A glutamate on one of the target's helices sits among hydrophobic side chains and, in the modelled complex, accepts hydrogen bonds from the backbone of a nanobody loop. The target is the antitoxin component of a toxin-antitoxin system, and the binder is a 116-residue nanobody (VHH). All structures and binding outcomes here are computed, not measured.

Target sequence: MYKKNRNIIQFAYDIEECINEVIEEVNGIEYVEFAADKKLIGYVERQLEKIGEAITQIQKLDKNILLQSYNEISYWENIKGMRNRLIHEYWGTSIEMVYEVSLYELEELLEYIKQVRNNVINTN

Starting binder sequence: QLQLVESGGGLVQAGGSMRLSCAASGTSYNQLTGWHRQAPGKQRELVAKIGWFATRYDDSVKGRFTISRDNTKNTVYLQMNSLKVEDTAVYYCAAIDRSVGNKLYWGQGTQVTVSS

A model of the two together, with the target as the first chain:
């Protein structure tokens, strides 16, 4: 129980770190520039994969803690499923997804993950 | 120049169904974000928003409306079921033109009228 709470907190911090790194690296970069930067794309994709894995680990430790922060299971499943979507069936679609997620969807996730961490800290 | 063209509106009886479409063209890069509506004398309000992680609906339409997006056609759809008189409004699709920041762009709108 106590060790479970510490592990959830650590995974939440890991997600926050990944999000902040991506936001910092992609901020101010236009799509054409992003799409031409294969190293940046690969870096961001790796951070998104790490986020999905950390979410998986949190769910294994406590099935409901993520839903207490944002009560839509499909949200969390879509984040985890992003790794499968990064498989190269269509290069342009994957790059668009990575760019759009990085610019428009990670800041909201950051706030939900902070809430998860705070909920664990403040419970009992 | 980004152009958004809504279609599919019209007159429908309460309890009926209608599907709206919005196609984007003109710029090589945009993100269709969803649908808003404006009833006479009211402010424009969010109806549905679609992203990679979340799809969101106004509480008044949840369970009745479904948004979807086809990125290969650069088109967003709104399936409206169990329509009510209070759904009467001009419906606008929305997009972000990412080449110029976060500026939100609107179509000209399509009228949906639900009669009792």
């Amino acid at each position: 129980m106590y060790k479970k709470n510490r592990n959830i907190i650590q995974f939440a911090y890991d997600i926050e770190e990944c999000i902040n790194e991506v936001i910092e690296e992609v901020n101010g970069i236009e799509y054409v520039e992003f799409a031409a930067d294969k190293k940046l794309i690969g870096y961001v994709e790796r951070q998104l994969e790490k986020i999905g894995e950390a979410i998986t680990q949190i769910q294994k430790l406590d099935k409901n803690i993520l839903l207490q922060s944002y009560n839509e299971i499909s949200y969390w499943e879509n984040i985890k499923g992003m790794r499968n979507r990064l498989i190269h069936e269509y290069w342009g679609t994957s790059i668009e997804m990575v760019y759009e997620v990085s610019l428009y969807e990670l800041e909201e996730l950051l706030e939900y993950i902070k809430q998860v961490r705070n909920n664990v800290i403040n419970t009992n | 120049q980004l152009q958004l063209v809504e279609s599919g509106g019209g007159l429908v009886q309460a309890g009926g169904s209608m599907r709206l479409s919005c196609a984007a063209s003109g710029t090589s890069y945009n993100q269709l974000t969803g649908w808003h509506r404006q009833a006479p004398g009211k402010q424009r309000e969010l109806v549905a928003k679609i992203g990679w992680f979340a799809t969101r609906y106004d509480d008044s339409v949840k369970g009745r409306f479904t948004i979807s997006r086809d990125n290969t056609k650069n088109t967003v759809y709104l399936q409206m079921n169990s329509l009510k008189v209070e759904d009467t409004a001009v419906y606008y699709c929305a997009a972000i033109d990412r080449s110029v920041g976060n500026k939100l762009y609107w179509g000209q709108g399509t009228q949906v009228t639900v009669s009792s």

Numbering runs sequentially along each chain and follows no antibody scheme. The glutamate is target Glu105, and it bonds to the backbone of binder Trp52 and Phe53 in CDR2. Phe53 occupies a pocket formed by target Tyr75, Ile79, Met82, Val101 and Glu105, while binder Arg56 pairs with target Glu108. Binder Tyr29 and Gln31 in CDR1 and Arg98 in CDR3 gather around target Glu100. Each mutant is built from, and compared with, the template, meaning the best design so far.

Predicted affinity following F53S and R56L turns out far lower than that of the starting template. The mutant cannot be placed reliably on the target, so its contacts are unknown. Serine is probably too small and polar for the pocket that Phe53 fills, and leucine cannot reproduce the salt bridge to target Glu108. Either loss could matter.

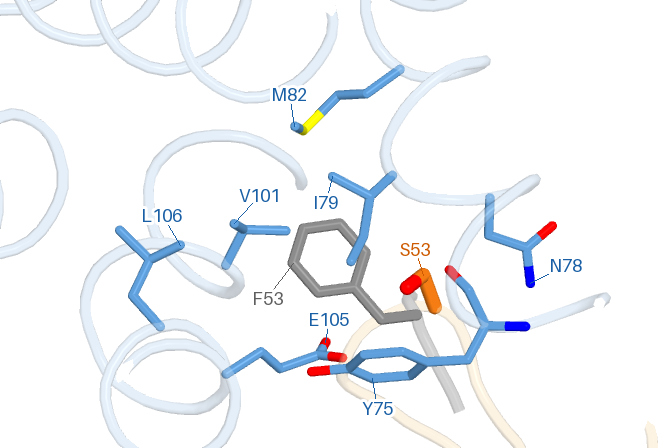
F53S laid onto the template's pose, with the old side chain in gray, the new one in orange and target residues, including Tyr75, Ile79, Met82 and Val101, in blue. Dashes in these pictures mark polar contacts in a single prediction; the text follows the consensus of the predictions, so the two can differ.

What Y29N, W52D and R56K do together is reduce predicted binding. No dependable complex emerges. In the template, binder Trp52 lies against target Met97 and Val101, and both it and binder Tyr29 hydrogen bond to target Glu100. Aspartate would remove that hydrophobic cover and bring a negative charge to an acidic surface, a plausible but unisolated cause.

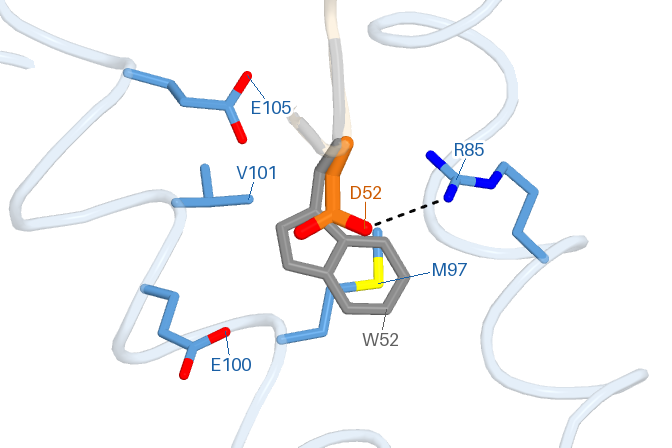
W52D with target Arg85, Met97, Glu100, Val101 and Glu105.

The pair F53I and R56K merits attention because it improves predicted binding. Binder Ile53 keeps the pocket contacts of phenylalanine and the backbone hydrogen bonds to target Asn78 and Glu105. Lys56 preserves the salt bridge to target Glu108 and adds hydrogen bonds to target Tyr70 and Tyr112. The backbone of binder Ala54 now also bonds to Glu105, while binder Tyr29 leaves target Glu96. CDR2 appears better seated, though neither replacement can take sole credit. This mutant becomes the template.

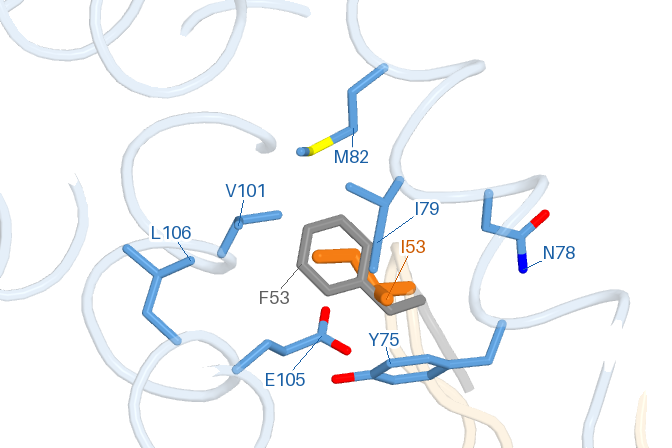
F53I with target Tyr75, Asn78, Ile79, Met82, Val101 and Glu105.

The mutant carrying I53R, T55N and G101L is predicted to bind much more loosely than the template. Its position on the target is uncertain. Binder Thr55 and Gly101 only graze target Tyr70 and Glu30, respectively, so suspicion falls on Arg53, which would have to fit a long, charged side chain into a largely nonpolar pocket.

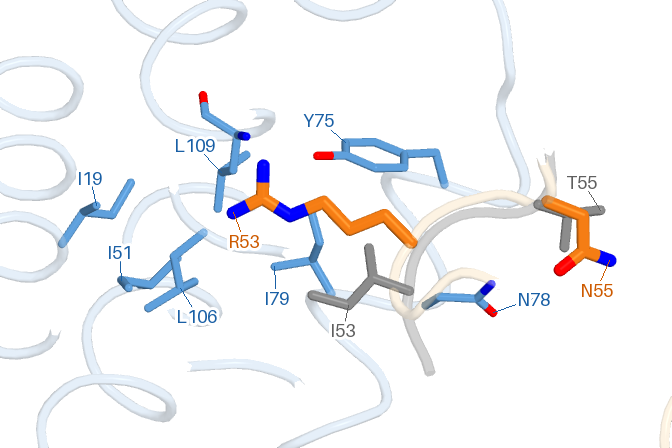
I53R and T55N laid onto the template's pose, with target Tyr75, Asn78, Ile79, Leu106 and Leu109.

With W52D, A54G and N102G, the binder is expected to associate less readily than the template. Asp52 retains target Met97 but loses Val101 and the hydrogen bond to Glu100, and its charge lies close to target Glu100 and Glu105. Gly54 gives up contact with target Tyr75, while binder position 102 stays marginal. New bonds elsewhere, including a salt bridge from binder Lys49 to target Glu108, apparently do not offset the repulsion and lost packing.

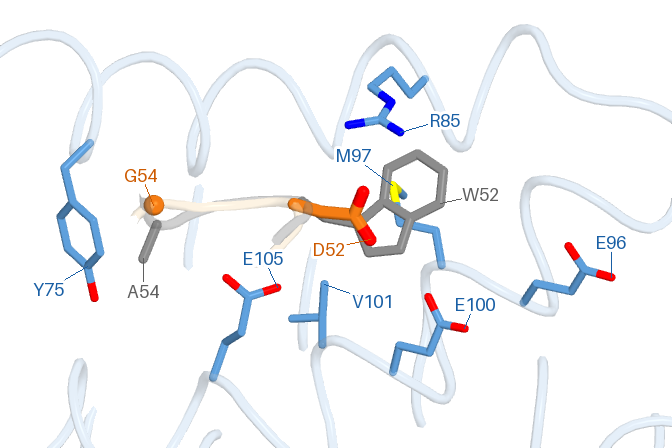
W52D and A54G with target Tyr75, Met97, Glu100, Val101 and Glu105.

Relative to the template, the mutant with S28N, Q31W and R98F is predicted to bind better. Binder Trp31 trades a hydrogen bond to target Glu100 for packing across Glu100 and Tyr104. Phe98 gives up the salt bridge to Glu100 but rests against target Tyr31, Tyr99, Glu100 and Tyr104, and binder Asn102 gains a hydrogen bond to Tyr99. Asn28 makes no lasting contact. This tyrosine-rich patch seems to suit aromatic rings despite its glutamate. All three replacements are carried forward.

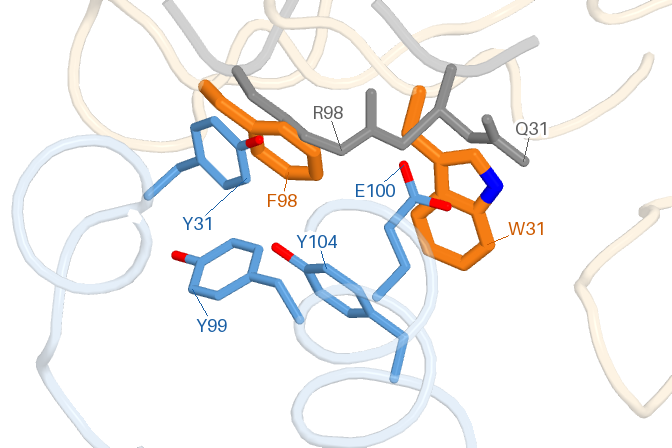
R98F and Q31W with target Tyr31, Tyr99, Glu100 and Tyr104.

Computed affinity after I96A and N102Y turns out far lower. Shortening binder Ile96 removes its packing against target Tyr104. Tyr102 reaches target Tyr31 and Glu100, hydrogen bonding to the latter, but forfeits the bond to target Tyr99. Binder Tyr29 and Trp31 also lose contact with target Tyr31 and Glu100, respectively, which suggests that the new ring displaces existing partners.

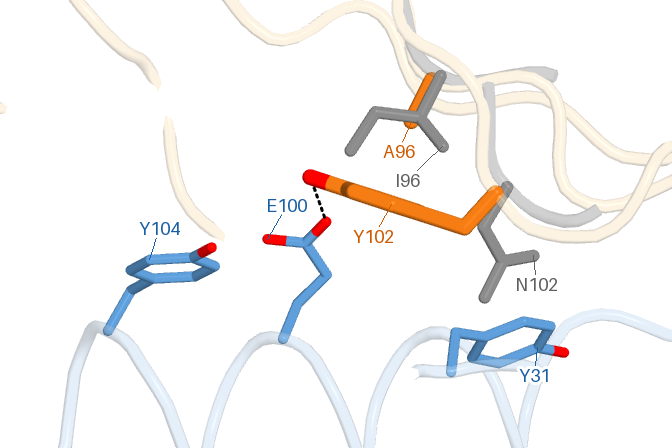
N102Y and I96A with target Tyr31, Glu100 and Tyr104, the template laid onto the mutant's pose.

The basic effect of Y29M with G51N is a large drop in predicted binding. No trustworthy arrangement of the complex is obtained. Methionine replaces a ring that leans on target Tyr31, and asparagine adds a side chain just before the CDR2 backbone that bonds to target Glu105. A disturbed loop is possible, but there are no contacts to confirm it.

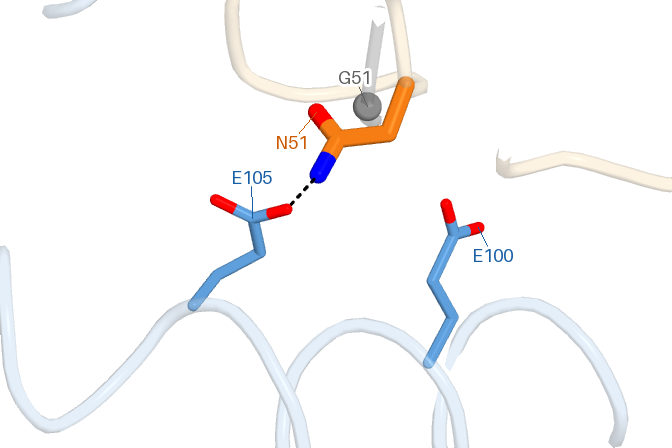
G51N with target Glu100 and Glu105.

I53F with N102G is worth examining because it severely impairs predicted binding. Binder Phe53 keeps the pocket contacts and even reaches target Leu106, whereas Gly102 loses the hydrogen bond to target Tyr99. Binder Ala54 also loses its backbone bond to target Glu105, and binder Tyr29 and Phe98 part from target Tyr31 and Glu100, respectively. Reaching more of the pocket evidently does not guarantee a better overall fit.

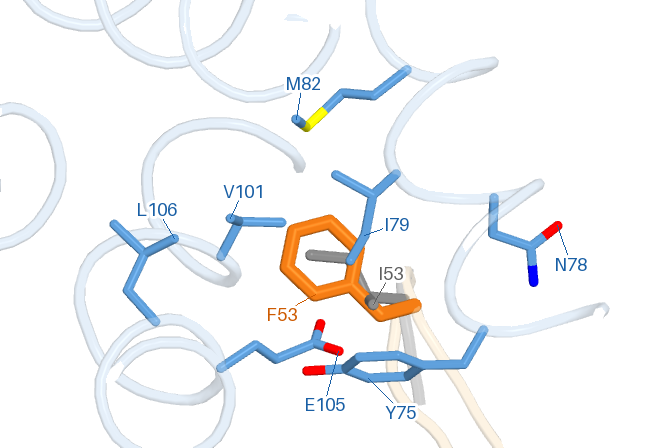
I53F with target Tyr75, Ile79, Met82, Val101, Glu105 and Leu106.

For I53F with A54G, the predicted outcome is a much looser binder than the template. Phe53 extends to target Leu106 and Leu109, while Gly54 loses both the packing against target Tyr75 and the backbone bond to Glu105. Both mutants that restore phenylalanine lose this bond, although Gly54 kept it earlier beside Ile53. The larger ring may therefore shift the loop, though it is not tested alone.

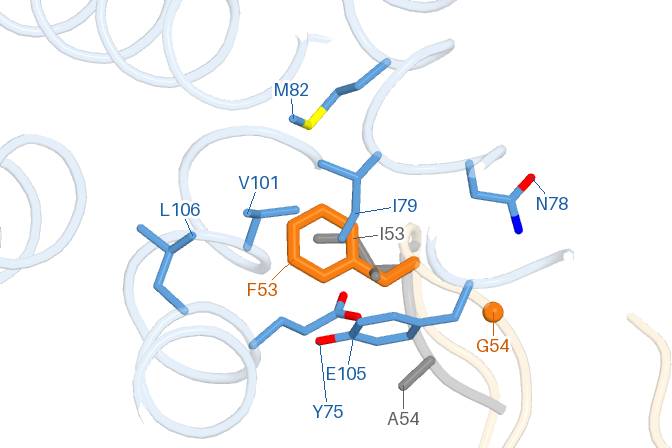
I53F and A54G with target Tyr75, Asn78, Met82, Glu105 and Leu106.

The mutant bearing G51N and I53H is expected to associate far less readily than the template. Its binding mode is unresolved. Histidine would put a polar ring where isoleucine meets target Ile79, Met82 and Val101. However, G51N has already accompanied a large loss with Ile53 intact, so either replacement may be responsible.

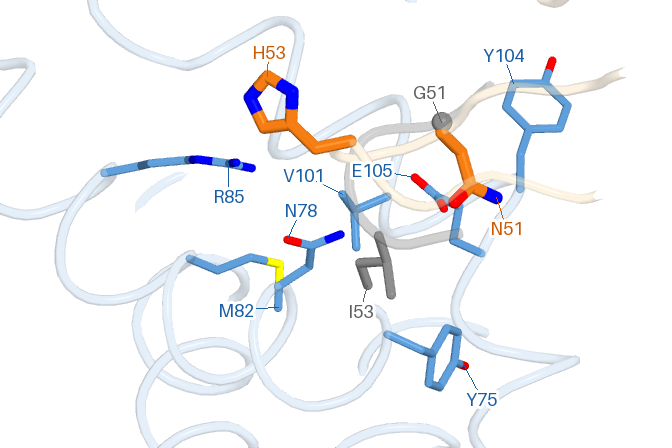
I53H and G51N laid onto the template's pose, with target Tyr75, Met82, Val101, Tyr104 and Glu105.

Compared with the template, the combination of W52D, I96V and F98R is predicted to bind worse. Asp52 forms a salt bridge with target Arg85 but again sits near the like charges of target Glu100 and Glu105. Val96 only brushes target Tyr104, and Arg98 abandons that ring while pairing with target Glu96 and Glu100. The added salt bridges seem not to repay the repulsion and the lost nonpolar contact.

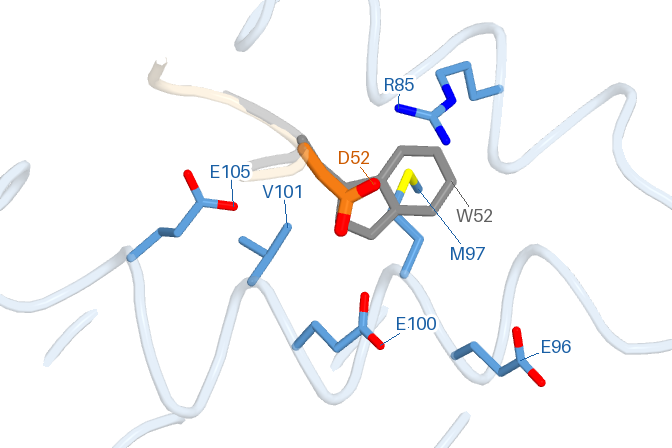
W52D with target Arg85, Glu96, Met97, Glu100 and Glu105.

Modelled affinity following Y29I and I53N comes out far lower. The mutant has no well-defined placement. Asparagine is close to isoleucine in size, but its amide would be costly to bury against target Ile79, Met82 and Val101, which points to polarity as the problem. Removing the binder ring beside target Tyr31 may also contribute.

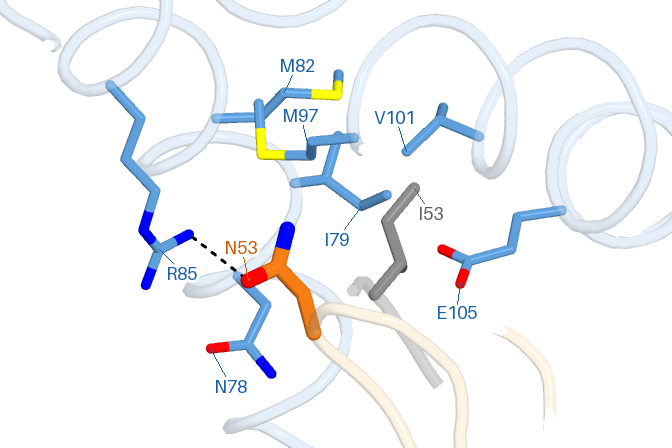
I53N with target Asn78, Ile79, Met82, Val101 and Glu105.

What W52M, I53E and G101Y do is sharply reduce predicted binding. The complex is again too uncertain to interpret directly. Glu53 would bring a negative charge into the hydrophobic pocket beside target Glu105, the likeliest liability. Met52 also lacks the ring nitrogen with which tryptophan can bond to target Glu100, and Tyr101 adds bulk near target Glu30.

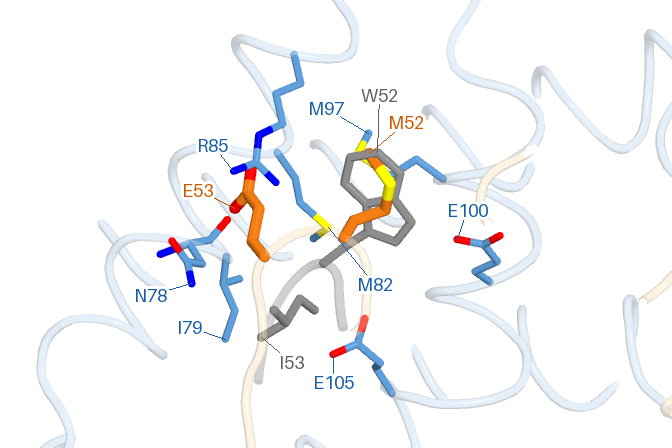
W52M and I53E laid onto the template's pose, with target Ile79, Met82, Met97, Glu100 and Glu105.

G51N with W52D is notable because it greatly impairs predicted binding. No reliable geometry is available, but each replacement has already appeared in poorer mutants. Together they remove the indole that spans target Arg85, Met97, Glu100 and Val101 and leave two short polar side chains, one of them acidic, in the stretch facing target Glu105.

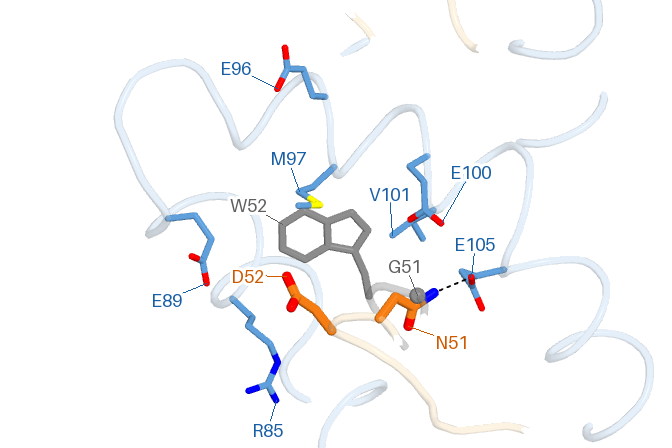
W52D and G51N with target Arg85, Met97, Glu100, Val101 and Glu105.

The mutant with G51R and W52L is predicted to bind about on par with the template. Where glycine hardly meets the target, Arg51 lies along target Glu100, Tyr104 and Glu105 and forms a salt bridge with Glu100. Leu52 loses the hydrogen bond to Glu100 but keeps the backbone bonds and contacts target Met82, Arg85, Leu86, Met97 and Val101. Binder Trp31 gains target Met97 as Ile53 loses target Val101. Gains and losses may cancel, so neither glycine nor tryptophan appears indispensable when both change in this way. The template is retained.

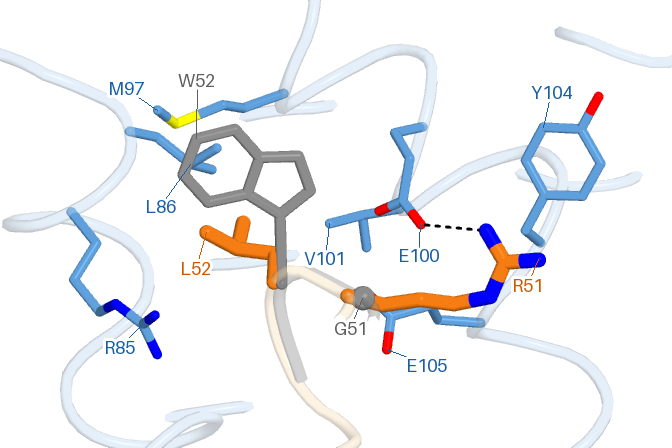
W52L and G51R with target Arg85, Leu86, Met97, Glu100, Tyr104 and Glu105.

Carrying A54G and F98R, the binder is expected to associate less readily than the template. Gly54 keeps its backbone bond to target Glu105 but has no methyl group for target Tyr75. Arg98 again exchanges packing against target Glu100 and Tyr104 for salt bridges to target Glu96 and Glu100. Binder Lys49 pairs with target Glu108, while Lys56 loses its bond to target Tyr112. Charge pairing once more seems a poor substitute for packing.

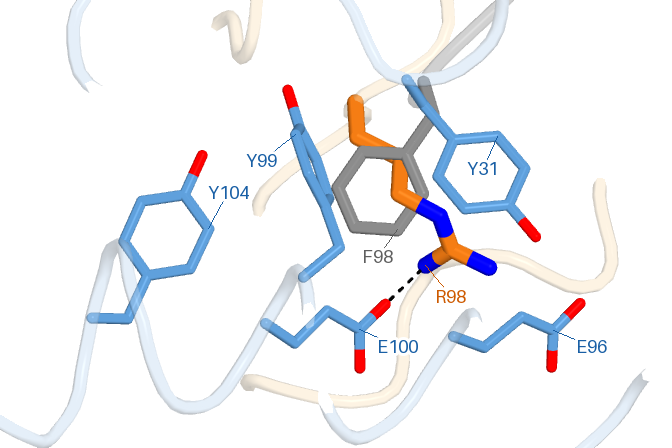
F98R with target Tyr31, Glu96, Tyr99, Glu100 and Tyr104.

Relative to the template, Y29N with V100A is predicted to bind better. Binder Asn29 rests against target Tyr31 just as tyrosine did, and binder position 100 has no persistent contact with the target before or after. The contacts do not explain the gain. Both replacements enter the template.

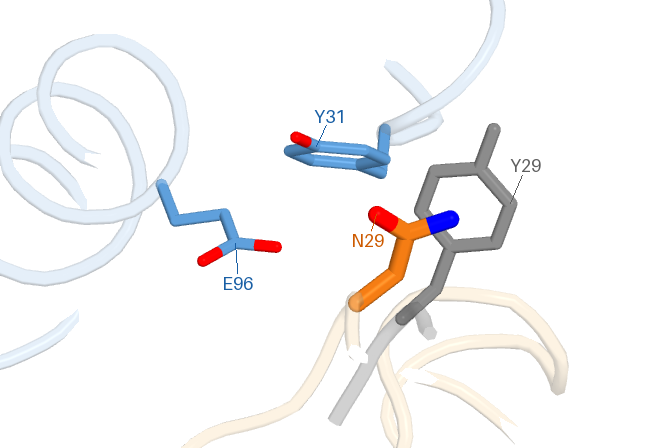
Y29N with target Tyr31 and Glu96.

Predicted affinity following I96E and F98R turns out far lower. Binder Glu96 scarcely reaches target Tyr104, against which isoleucine sat. Arg98 now meets that tyrosine but leaves target Tyr31, Tyr99 and Glu100, with no salt bridge in return. Binder Asn102 loses its hydrogen bond to target Tyr99, although Trp52 gains one to target Glu100. Charged side chains seem ill suited to this part of CDR3.

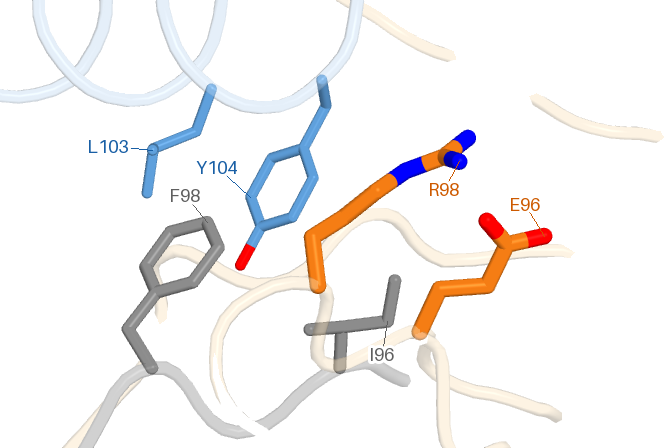
F98R and I96E with target Leu103 and Tyr104, the template laid onto the mutant's pose.

The best design in the series is the template formed by adding Y29N and V100A. It differs from the start by S28N, Y29N, Q31W, F53I, R56K, R98F and V100A, is predicted to bind far better, and has a confidently modelled interface.

Final binder sequence: QLQLVESGGGLVQAGGSMRLSCAASGTNNNWLTGWHRQAPGKQRELVAKIGWIATKYDDSVKGRFTISRDNTKNTVYLQMNSLKVEDTAVYYCAAIDFSAGNKLYWGQGTQVTVSS

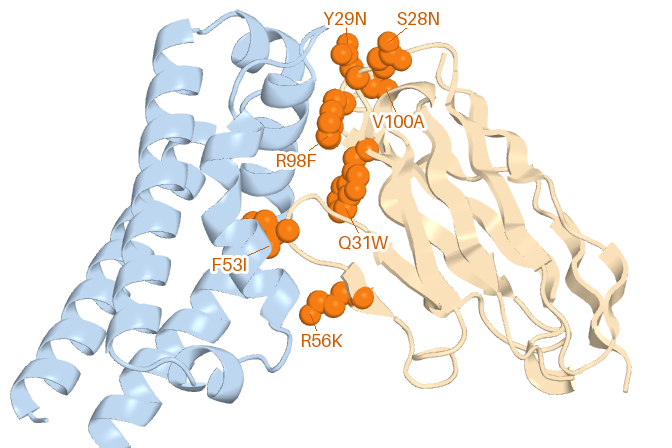
The whole final complex, with the target in pale blue, the binder in pale orange and the side chains that differ from the start as orange spheres.

The predictions favor a binder whose CDR2 backbone, at positions 52 to 54, hydrogen bonds to target Glu105, with support from target Asn78 and Arg85. Position 53 does best with isoleucine, a compact hydrophobic side chain, against target Tyr75, Ile79, Met82 and Val101. Position 52 calls for nonpolar bulk over target Met97 and Val101, supplied by tryptophan or by leucine alongside Arg51. Alanine at 54 suits target Tyr75, and lysine at 56 engages target Glu108, Tyr70 and Tyr112.

On the patch formed by target Tyr31, Tyr99, Glu100 and Tyr104, the predictions favor aromatic side chains at binder positions 31 and 98, isoleucine at 96 and a hydrogen-bonding asparagine at 102. Binder position 29 does not need a ring. They disfavor aspartate at binder position 52, polar, charged or aromatic residues at 53, asparagine at 51, glycine at 54, smaller or acidic residues at 96, and arginine at 98 even when it forms salt bridges. Because every mutant combines replacements, these preferences are inferred from patterns across the series.